Side-chain replacements in an antibody Fv directed at a bacterial MerR family transcriptional regulator

Target sequence: MSVIVKKLYYSISEVCEMTQLKQYVLRYWENEFDILQPSKNRSGNRIYTKEDIENILVIKRLLYDEKYTIEGAKKVLSEEESHATIQTETDTIQLFREIKSDIMSIIKDLK

Starting Fv, heavy (HC) and light (LC) variable domains: VH: DVKLVESGGGLVKLGGSLKLSCAASGFLFGLRHMSWVRQTPEKRLELVATIYFVEGDTYHPDTMKGRFTISRDNAKNTLYLQMSSLKSEDTALYYCARIMIGRYRVLDYWGQGTTLTVSS VL: DVVMTQTPLSLPVSLGDPASISCRSSQSLLDIRGDNALHWYLQKPGQSPKLLIYKASNRASGVPDKFSGSGSGTDFTLKISRVEAEDQGVYFCSQNLDDDYTFGGGTKLEIK

Co-folded model of the target and the binder:
Amino acid sequence: MSVIVKKLYYSISEVCEMTQLKQYVLRYWENEFDILQPSKNRSGNRIYTKEDIENILVIKRLLYDEKYTIEGAKKVLSEEESHATIQTETDTIQLFREIKSDIMSIIKDLK
Amino acid sequence: DVKLVESGGGLVKLGGSLKLSCAASGFLFGLRHMSWVRQTPEKRLELVATIYFVEGDTYHPDTMKGRFTISRDNAKNTLYLQMSSLKSEDTALYYCARIMIGRYRVLDYWGQGTTLTVSS
Amino acid sequence: DVVMTQTPLSLPVSLGDPASISCRSSQSLLDIRGDNALHWYLQKPGQSPKLLIYKASNRASGVPDKFSGSGSGTDFTLKISRVEAEDQGVYFCSQNLDDDYTFGGGTKLEIK
Repeated sequence: MSVIVKKLYYSISEVCEMTQLKQYVLRYWENEFDILQPSKNRSGNRIYTKEDIENILVIKRLLYDEKYTIEGAKKVLSEEESHATIQTETDTIQLFREIKSDIMSIIKDLK
Repeated sequence: DVKLVESGGGLVKLGGSLKLSCAASGFLFGLRHMSWVRQTPEKRLELVATIYFVEGDTYHPDTMKGRFTISRDNAKNTLYLQMSSLKSEDTALYYCARIMIGRYRVLDYWGQGTTLTVSS
Repeated sequence: DVVMTQTPLSLPVSLGDPASISCRSSQSLLDIRGDNALHWYLQKPGQSPKLLIYKASNRASGVPDKFSGSGSGTDFTLKISRVEAEDQGVYFCSQNLDDDYTFGGGTKLEIK
């Protein structure tokens, strides 16, 4: 059935299977997102670490689950990658959760 | 504002148990790896545990394994540390800390800590 | 375990003078990308640690340029070009090459 494999490095094909993403999506994200800069082996093929895969999953969650635009996700990641900045602004994430919950409730009522 | 507020510390007898909490706000908690780090009375810093944002993925140093369990509730933006079989060397100030997103995995924000004292 | 050794343990400095703190690791902290997994924290009196330098030489957000980090592999240095009263505290180096983060013993910087 399945085999558990521990690896230091992964190929783009392996990462695509693990993340459920297409190769062209990963290559596009490498151009868009500074946190995703995989190394290349001697043959010039991309190699991914566990940390690279985790960063891919963060981007995926922002774009697919949280519905950020590319530019919105870049801004969030830019602020999170920098040392935390002291801010006095209201927690907008909690507001988004409330809006999302209301929308989902409305959708359920229509079905 | 990023905030990490630890609570639940106190005085506990040898062999006792205690659960620490850390309330997080001002950032996307569910996207962050989080750690507990303690500072001993000798002022040494020691990693206690790390929890990754990927479900079920945690790390405990060998000296902490089996006695301490890190967990999180993303719906409540809360990090936990369940401690059991407490020893005198567990007396410390326990910090909740956030891990920077990206390749660095550095502890980029620390709470004010909660004190655990283990007495005989 | 990667052992982190800081020197000196205590660093009294005259106001306005430069300061230098050394950190040595028991093994190389250089990763496959050529980045050093070495970071510096400052714990001011009565406060929690705050990130100062990451990846040996990158200043965290809001950190003044009088702080600079250097070194590679096993030997690292934090420099403060002009020490002020607000720079007093304990400086820690730390490594996170893998999941088992370890810390140096700290260097207490104080104005003499």

The site was a largely helical surface of the target, where nonpolar L57, V58, L62 and L77 lay among charged residues such as K50, E54, R61 and E80. The HC loops made most of the starting contacts. Residues marked HC or LC belong to the antibody and are numbered sequentially along each chain. Every structure and outcome here was computed, and none rests on a binding measurement.

The first mutant carried HC G26->Q, at a CDR-H1 glycine with no stable target contact. It ranked about level with the starting design, which was retained. The binder shifted, but the glutamine found no lasting partner either.

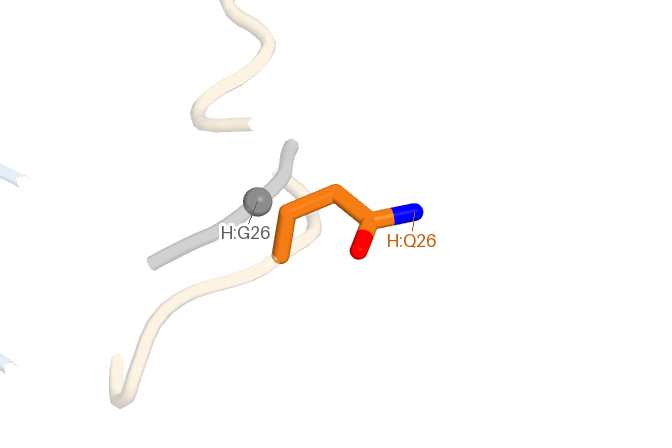
HC G26->Q, with no target residue near enough to draw; close-ups show the old side chain in gray, the new one in orange and target residues in blue. Here and below, any dashes link polar atoms that lie close in one sampled model; some don't hold up in repeat predictions, and the text doesn't count them.

HC F53->L was paired with LC R33->Y. The phenylalanine, in CDR-H2, rested against target E54, L57 and V58, while the CDR-L1 arginine only grazed target T49. This mutant ranked far worse and was dropped. It could not be placed reliably on the target, so neither replacement could be singled out.

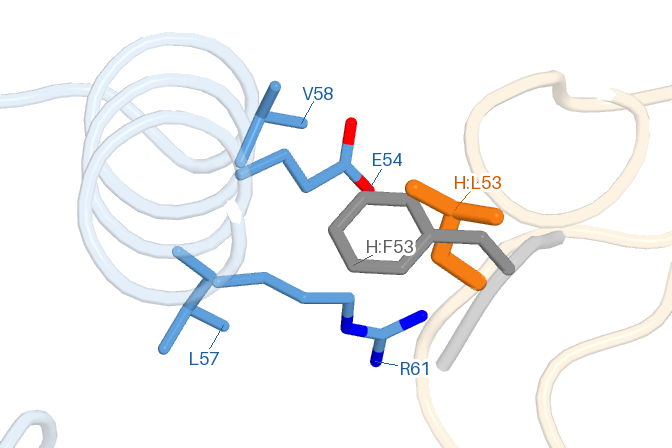
HC F53->L, overlaid on the earlier pose, with target E54, L57, V58 and R61.

HC F53->I exchanged the same ring, with its contacts to target E54, L57 and V58, for a beta-branched side chain. The replacement was expected to enhance affinity and entered the best design so far. In a shifted pose, the isoleucine backbone hydrogen-bonded to target R61, and HC H33 settled against target E54. Since that bond needs no particular side chain, the compact shape may have helped by letting the loop seat differently.

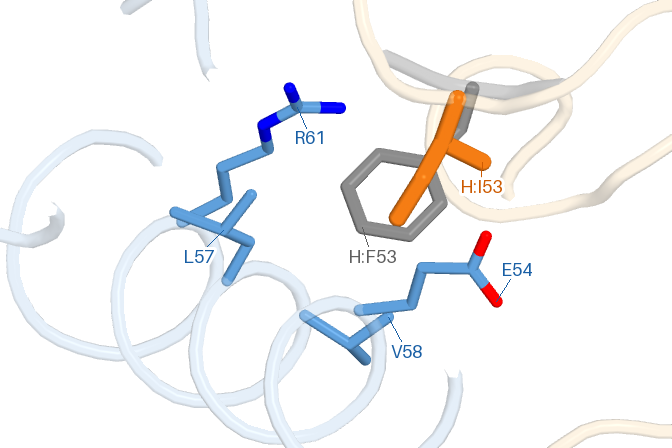
HC F53->I, with the old binder overlaid on the new pose, beside target E54, L57, V58 and R61.

Next, HC Y52->F was combined with LC R33->Y. The CDR-H2 tyrosine had only brushed target E54, and the arginine by now formed a salt bridge with target D52. The mutant ranked better, and both replacements were carried forward. HC F52 stayed marginal, but LC Y33 lay against target P38, S39 and T49 and hydrogen-bonded to T49 and D52. HC R103 also gained a hydrogen bond to the target Q37 backbone, and LC D99 a salt bridge with target K50. A tyrosine plausibly suited this patch by offering both a flat face and a hydroxyl, although the credit belonged to the pair.

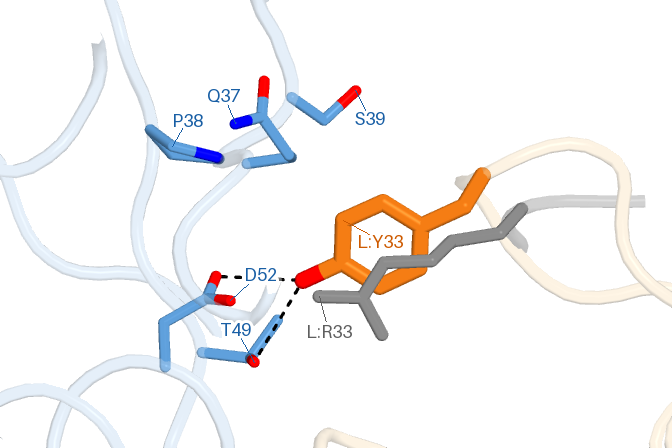
LC R33->Y with target Q37, P38, S39, T49 and D52.

HC D108->E and LC S61->T each enlarged a side chain by one carbon. The CDR-H3 aspartate touched target A84, and the CDR-L2 serine hydrogen-bonded to target T85. Together they were expected to reduce affinity, and neither was kept. The glutamate made no lasting contact, and the threonine touched T85 without the hydrogen bonds, so either could have been responsible.

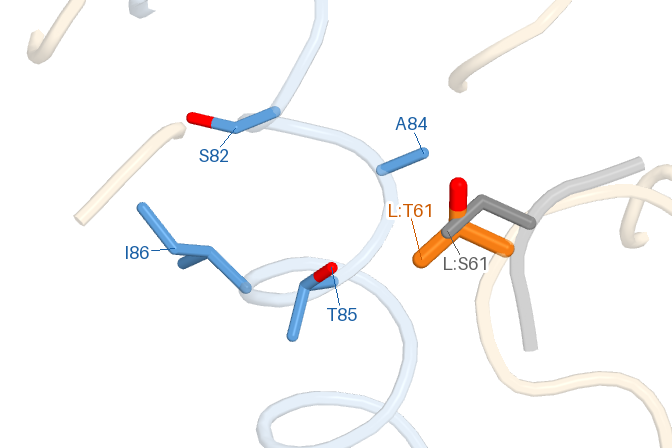
LC S61->T with target S82, A84, T85 and I86.

In CDR-H1, HC L28->F altered a residue whose backbone hydrogen-bonded to target E80. Predicted affinity was essentially unchanged, and the leucine stayed. The ring reached target Y68 and V76, but the hydrogen bond disappeared, perhaps an even trade.

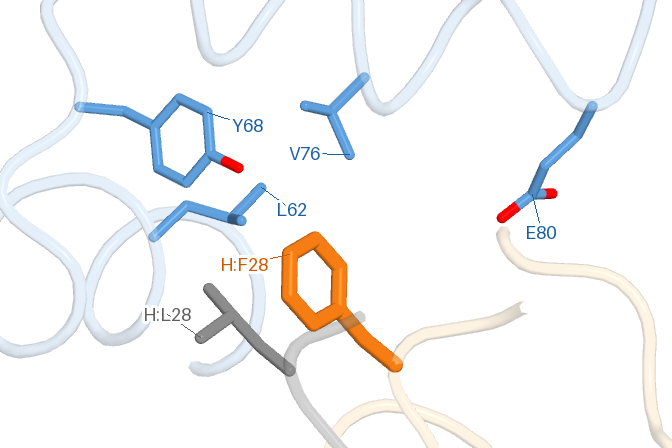
HC L28->F with target L62, Y68, V76 and E80.

HC I101->W changed a CDR-H3 residue that lay against target I35, L77 and E80. This mutant ranked far better and became the best design so far. The binder moved, and the tryptophan contacted target V58, V76, L77 and E79. HC R32 gave up its salt bridge with target E80 and, along with HC R98, paired with E79, while HC Y104 gained a backbone hydrogen bond to target E51. The broad indole probably covered the nonpolar patch more fully than isoleucine could.

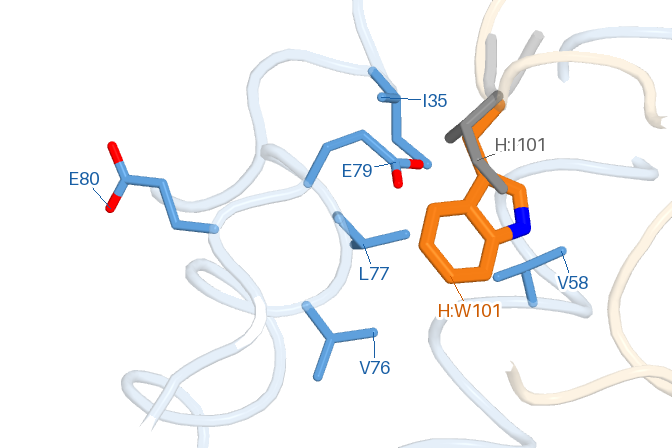
HC I101->W with target I35, V58, V76, L77, E79 and E80.

Another mutant joined HC L28->M to HC D57->F. The leucine now skimmed target L62, Y68 and V76, and the CDR-H2 aspartate formed a salt bridge with target K50 while lying near the like-charged E54. The pair was expected to reduce affinity sharply and was discarded. Methionine leaned on L62 and Y68, but phenylalanine found no stable partner, and the shifted binder lost its salt bridges to target E79. The missing charge pair with K50 may have contributed.

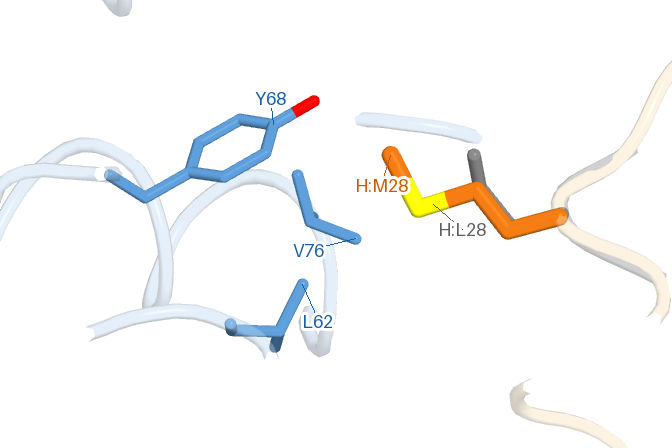
HC L28->M, with the old binder overlaid on the new pose, beside target L62, Y68 and V76.

HC F52->I removed a ring that made only glancing contact with target K50 and E54. The mutant ranked worse, so phenylalanine remained. Although isoleucine pressed against E54, hydrogen bonds from HC H33 to target E54 and from HC G102 to target N55 were lost, as was the bridge from HC R98 to target E79. An aromatic ring here may have supported the surrounding loops.

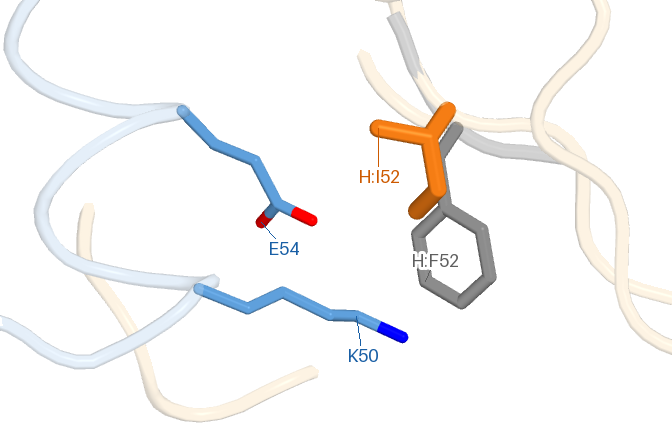
HC F52->I with target K50 and E54.

HC L31->I swapped one isomer for another at a CDR-H1 position nestled against target R61 and L62. A large drop in affinity was predicted, and the replacement was rejected. Isoleucine touched the same residues, so local contacts did not explain the result. Farther off, backbone hydrogen bonds from HC G102 and HC Y104 vanished, suggesting that side-chain shape here influenced how CDR-H3 sat.

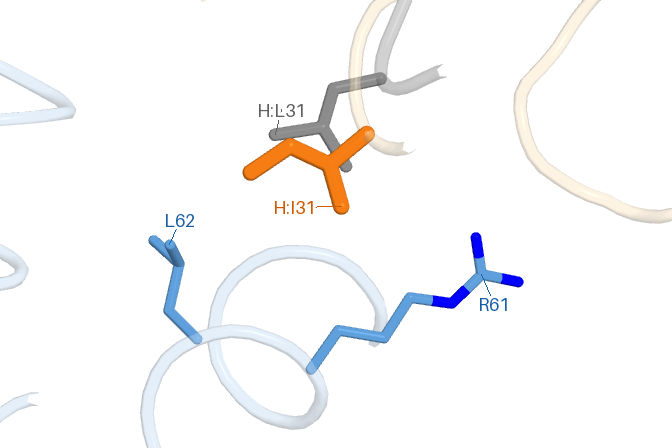
HC L31->I with target R61 and L62.

With HC D57->Y, the aspartate paired with target K50 was replaced on its own. The mutant ranked worse and was set aside. Tyrosine lay along K50 and hydrogen-bonded to it, but several polar contacts of CDR-H3 were lost. As with phenylalanine, a neutral ring seemed a poor substitute for the carboxylate, even though it removed the like charge near target E54.

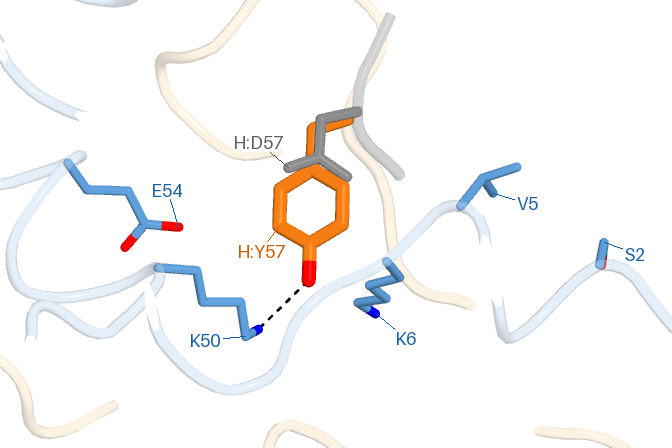
HC D57->Y with target S2, V5, K6, K50 and E54.

HC R103->F concerned a CDR-H3 arginine that bridged to target D52, touched E51 and hydrogen-bonded to the Q37 backbone. This replacement was expected to reduce affinity and was not adopted. The ring contacted target I35 instead, and the flanking HC G102 and HC Y104 lost their hydrogen bonds. Nonpolar contact apparently could not make up for a cation and hydrogen-bond donor in this acidic region.

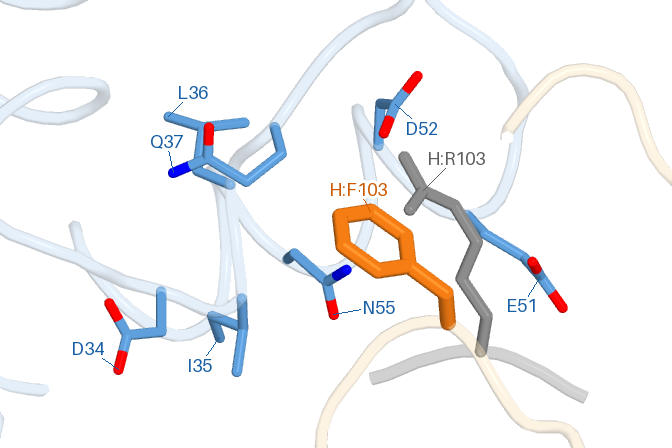
HC R103->F with target I35, Q37, E51, D52 and N55.

HC I53->K introduced a charge at the residue whose backbone bonded to target R61. It ranked far worse, and isoleucine was retained. No dependable pose emerged, but a long cation would plausibly be ill suited beside target L57, V58 and the positive R61.

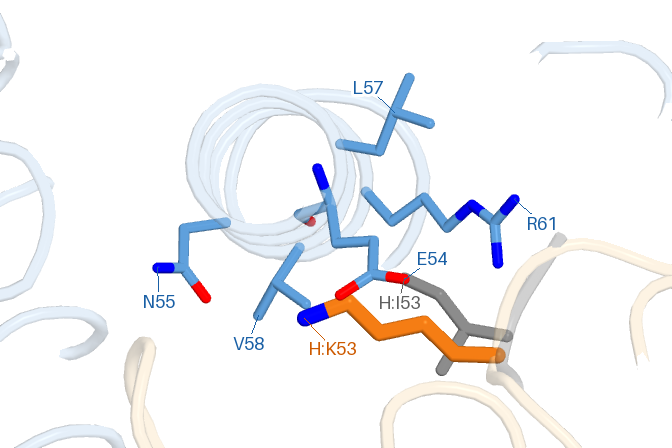
HC I53->K, overlaid on the earlier pose, with target E54, N55, L57, V58 and R61.

HC R105->M was made together with LC Y33->F. The CDR-H3 arginine formed salt bridges with target E51 and E54, close to K50, and the tyrosine covered target P38, S39 and T49 while hydrogen-bonding to D52. The mutant was expected to reduce affinity greatly and went no further. Its placement was uncertain. Both replacements removed polar groups facing target carboxylates, and their effects could not be separated.

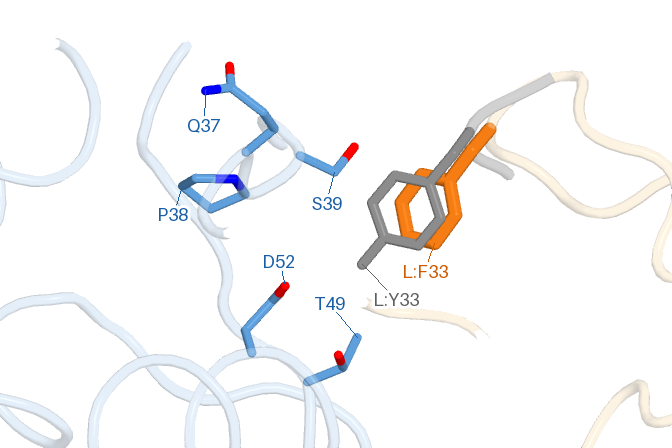
LC Y33->F, overlaid on the earlier pose, with target Q37, P38, S39, T49 and D52.

HC L31->K returned to the leucine lying against target R61 and L62. This mutant ranked far worse, so leucine stayed. The complex could not be modelled with confidence. Repulsion from R61 was a possible cause, but the isoleucine result suggested that shape mattered as well as charge.

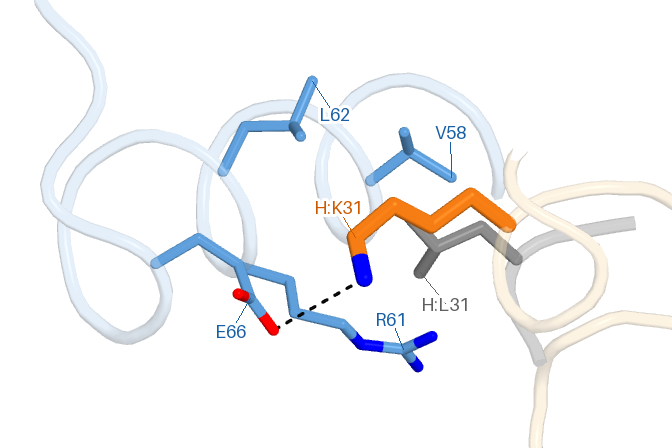
HC L31->K with target V58, R61, L62 and E66.

HC G102->D added a side chain to the CDR-H3 glycine whose backbone hydrogen-bonded to target N55. It was expected to reduce affinity substantially and was not kept. Aspartate made only faint contact with N55, and HC R103 and HC Y104 lost their polar links to target Q37, D52 and E51. The loop may have needed glycine's small size or flexibility, and an extra acid near the target's carboxylates was probably unfavorable.

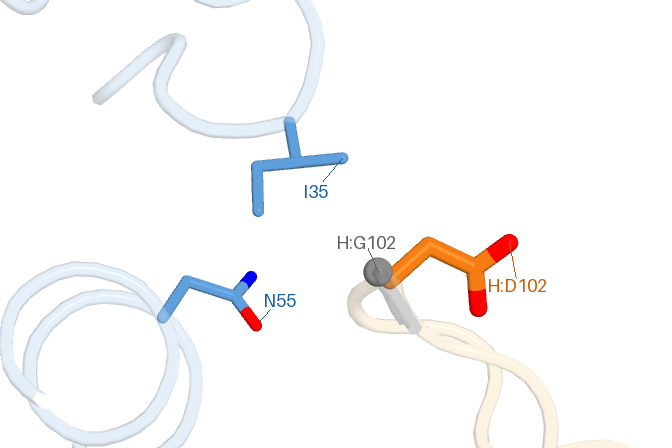
HC G102->D with target I35 and N55.

The best design overall carried HC Y52->F, HC F53->I, HC I101->W and LC R33->Y. It ranked far better than the start, and its interface was predicted with confidence.

Final sequence: VH: DVKLVESGGGLVKLGGSLKLSCAASGFLFGLRHMSWVRQTPEKRLELVATIFIVEGDTYHPDTMKGRFTISRDNAKNTLYLQMSSLKSEDTALYYCARIMWGRYRVLDYWGQGTTLTVSS VL: DVVMTQTPLSLPVSLGDPASISCRSSQSLLDIYGDNALHWYLQKPGQSPKLLIYKASNRASGVPDKFSGSGSGTDFTLKISRVEAEDQGVYFCSQNLDDDYTFGGGTKLEIK

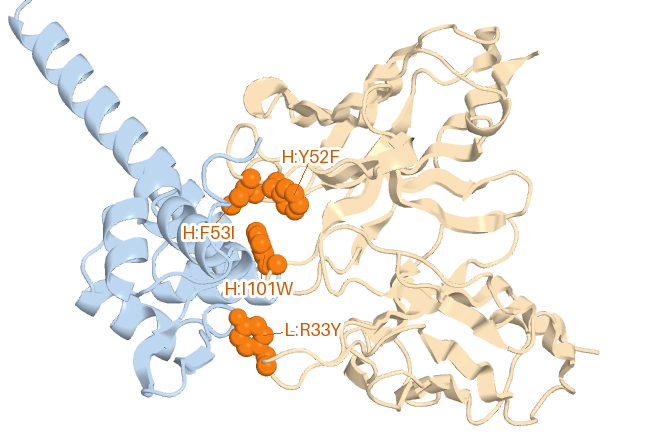
The final complex, with the target in pale blue, the binder in pale orange and side chains that differ from the start as orange spheres.

For this target, the predictions favored tryptophan at HC 101 over the patch formed by target V58, V76 and L77, leucine at HC 31 against target R61 and L62, and isoleucine at HC 53. They favored an aromatic ring at HC 52 and glycine at HC 102. Tyrosine at LC 33 appeared to suit target P38, S39, T49 and D52, although it was never tested alone.

Around these positions, the preferred models matched charges. HC R103 and HC R105 faced target E51, D52 and E54, HC R32 and HC R98 met target E79, and HC D57 and LC D99 paired with target K50. The predictions argued against lysine at HC 31 or HC 53, isoleucine at HC 31 or HC 52, aspartate at HC 102, and aromatic rings in place of the charges at HC 57 and HC 103. Larger side chains at the peripheral HC 26 and HC 28 brought no predicted gain.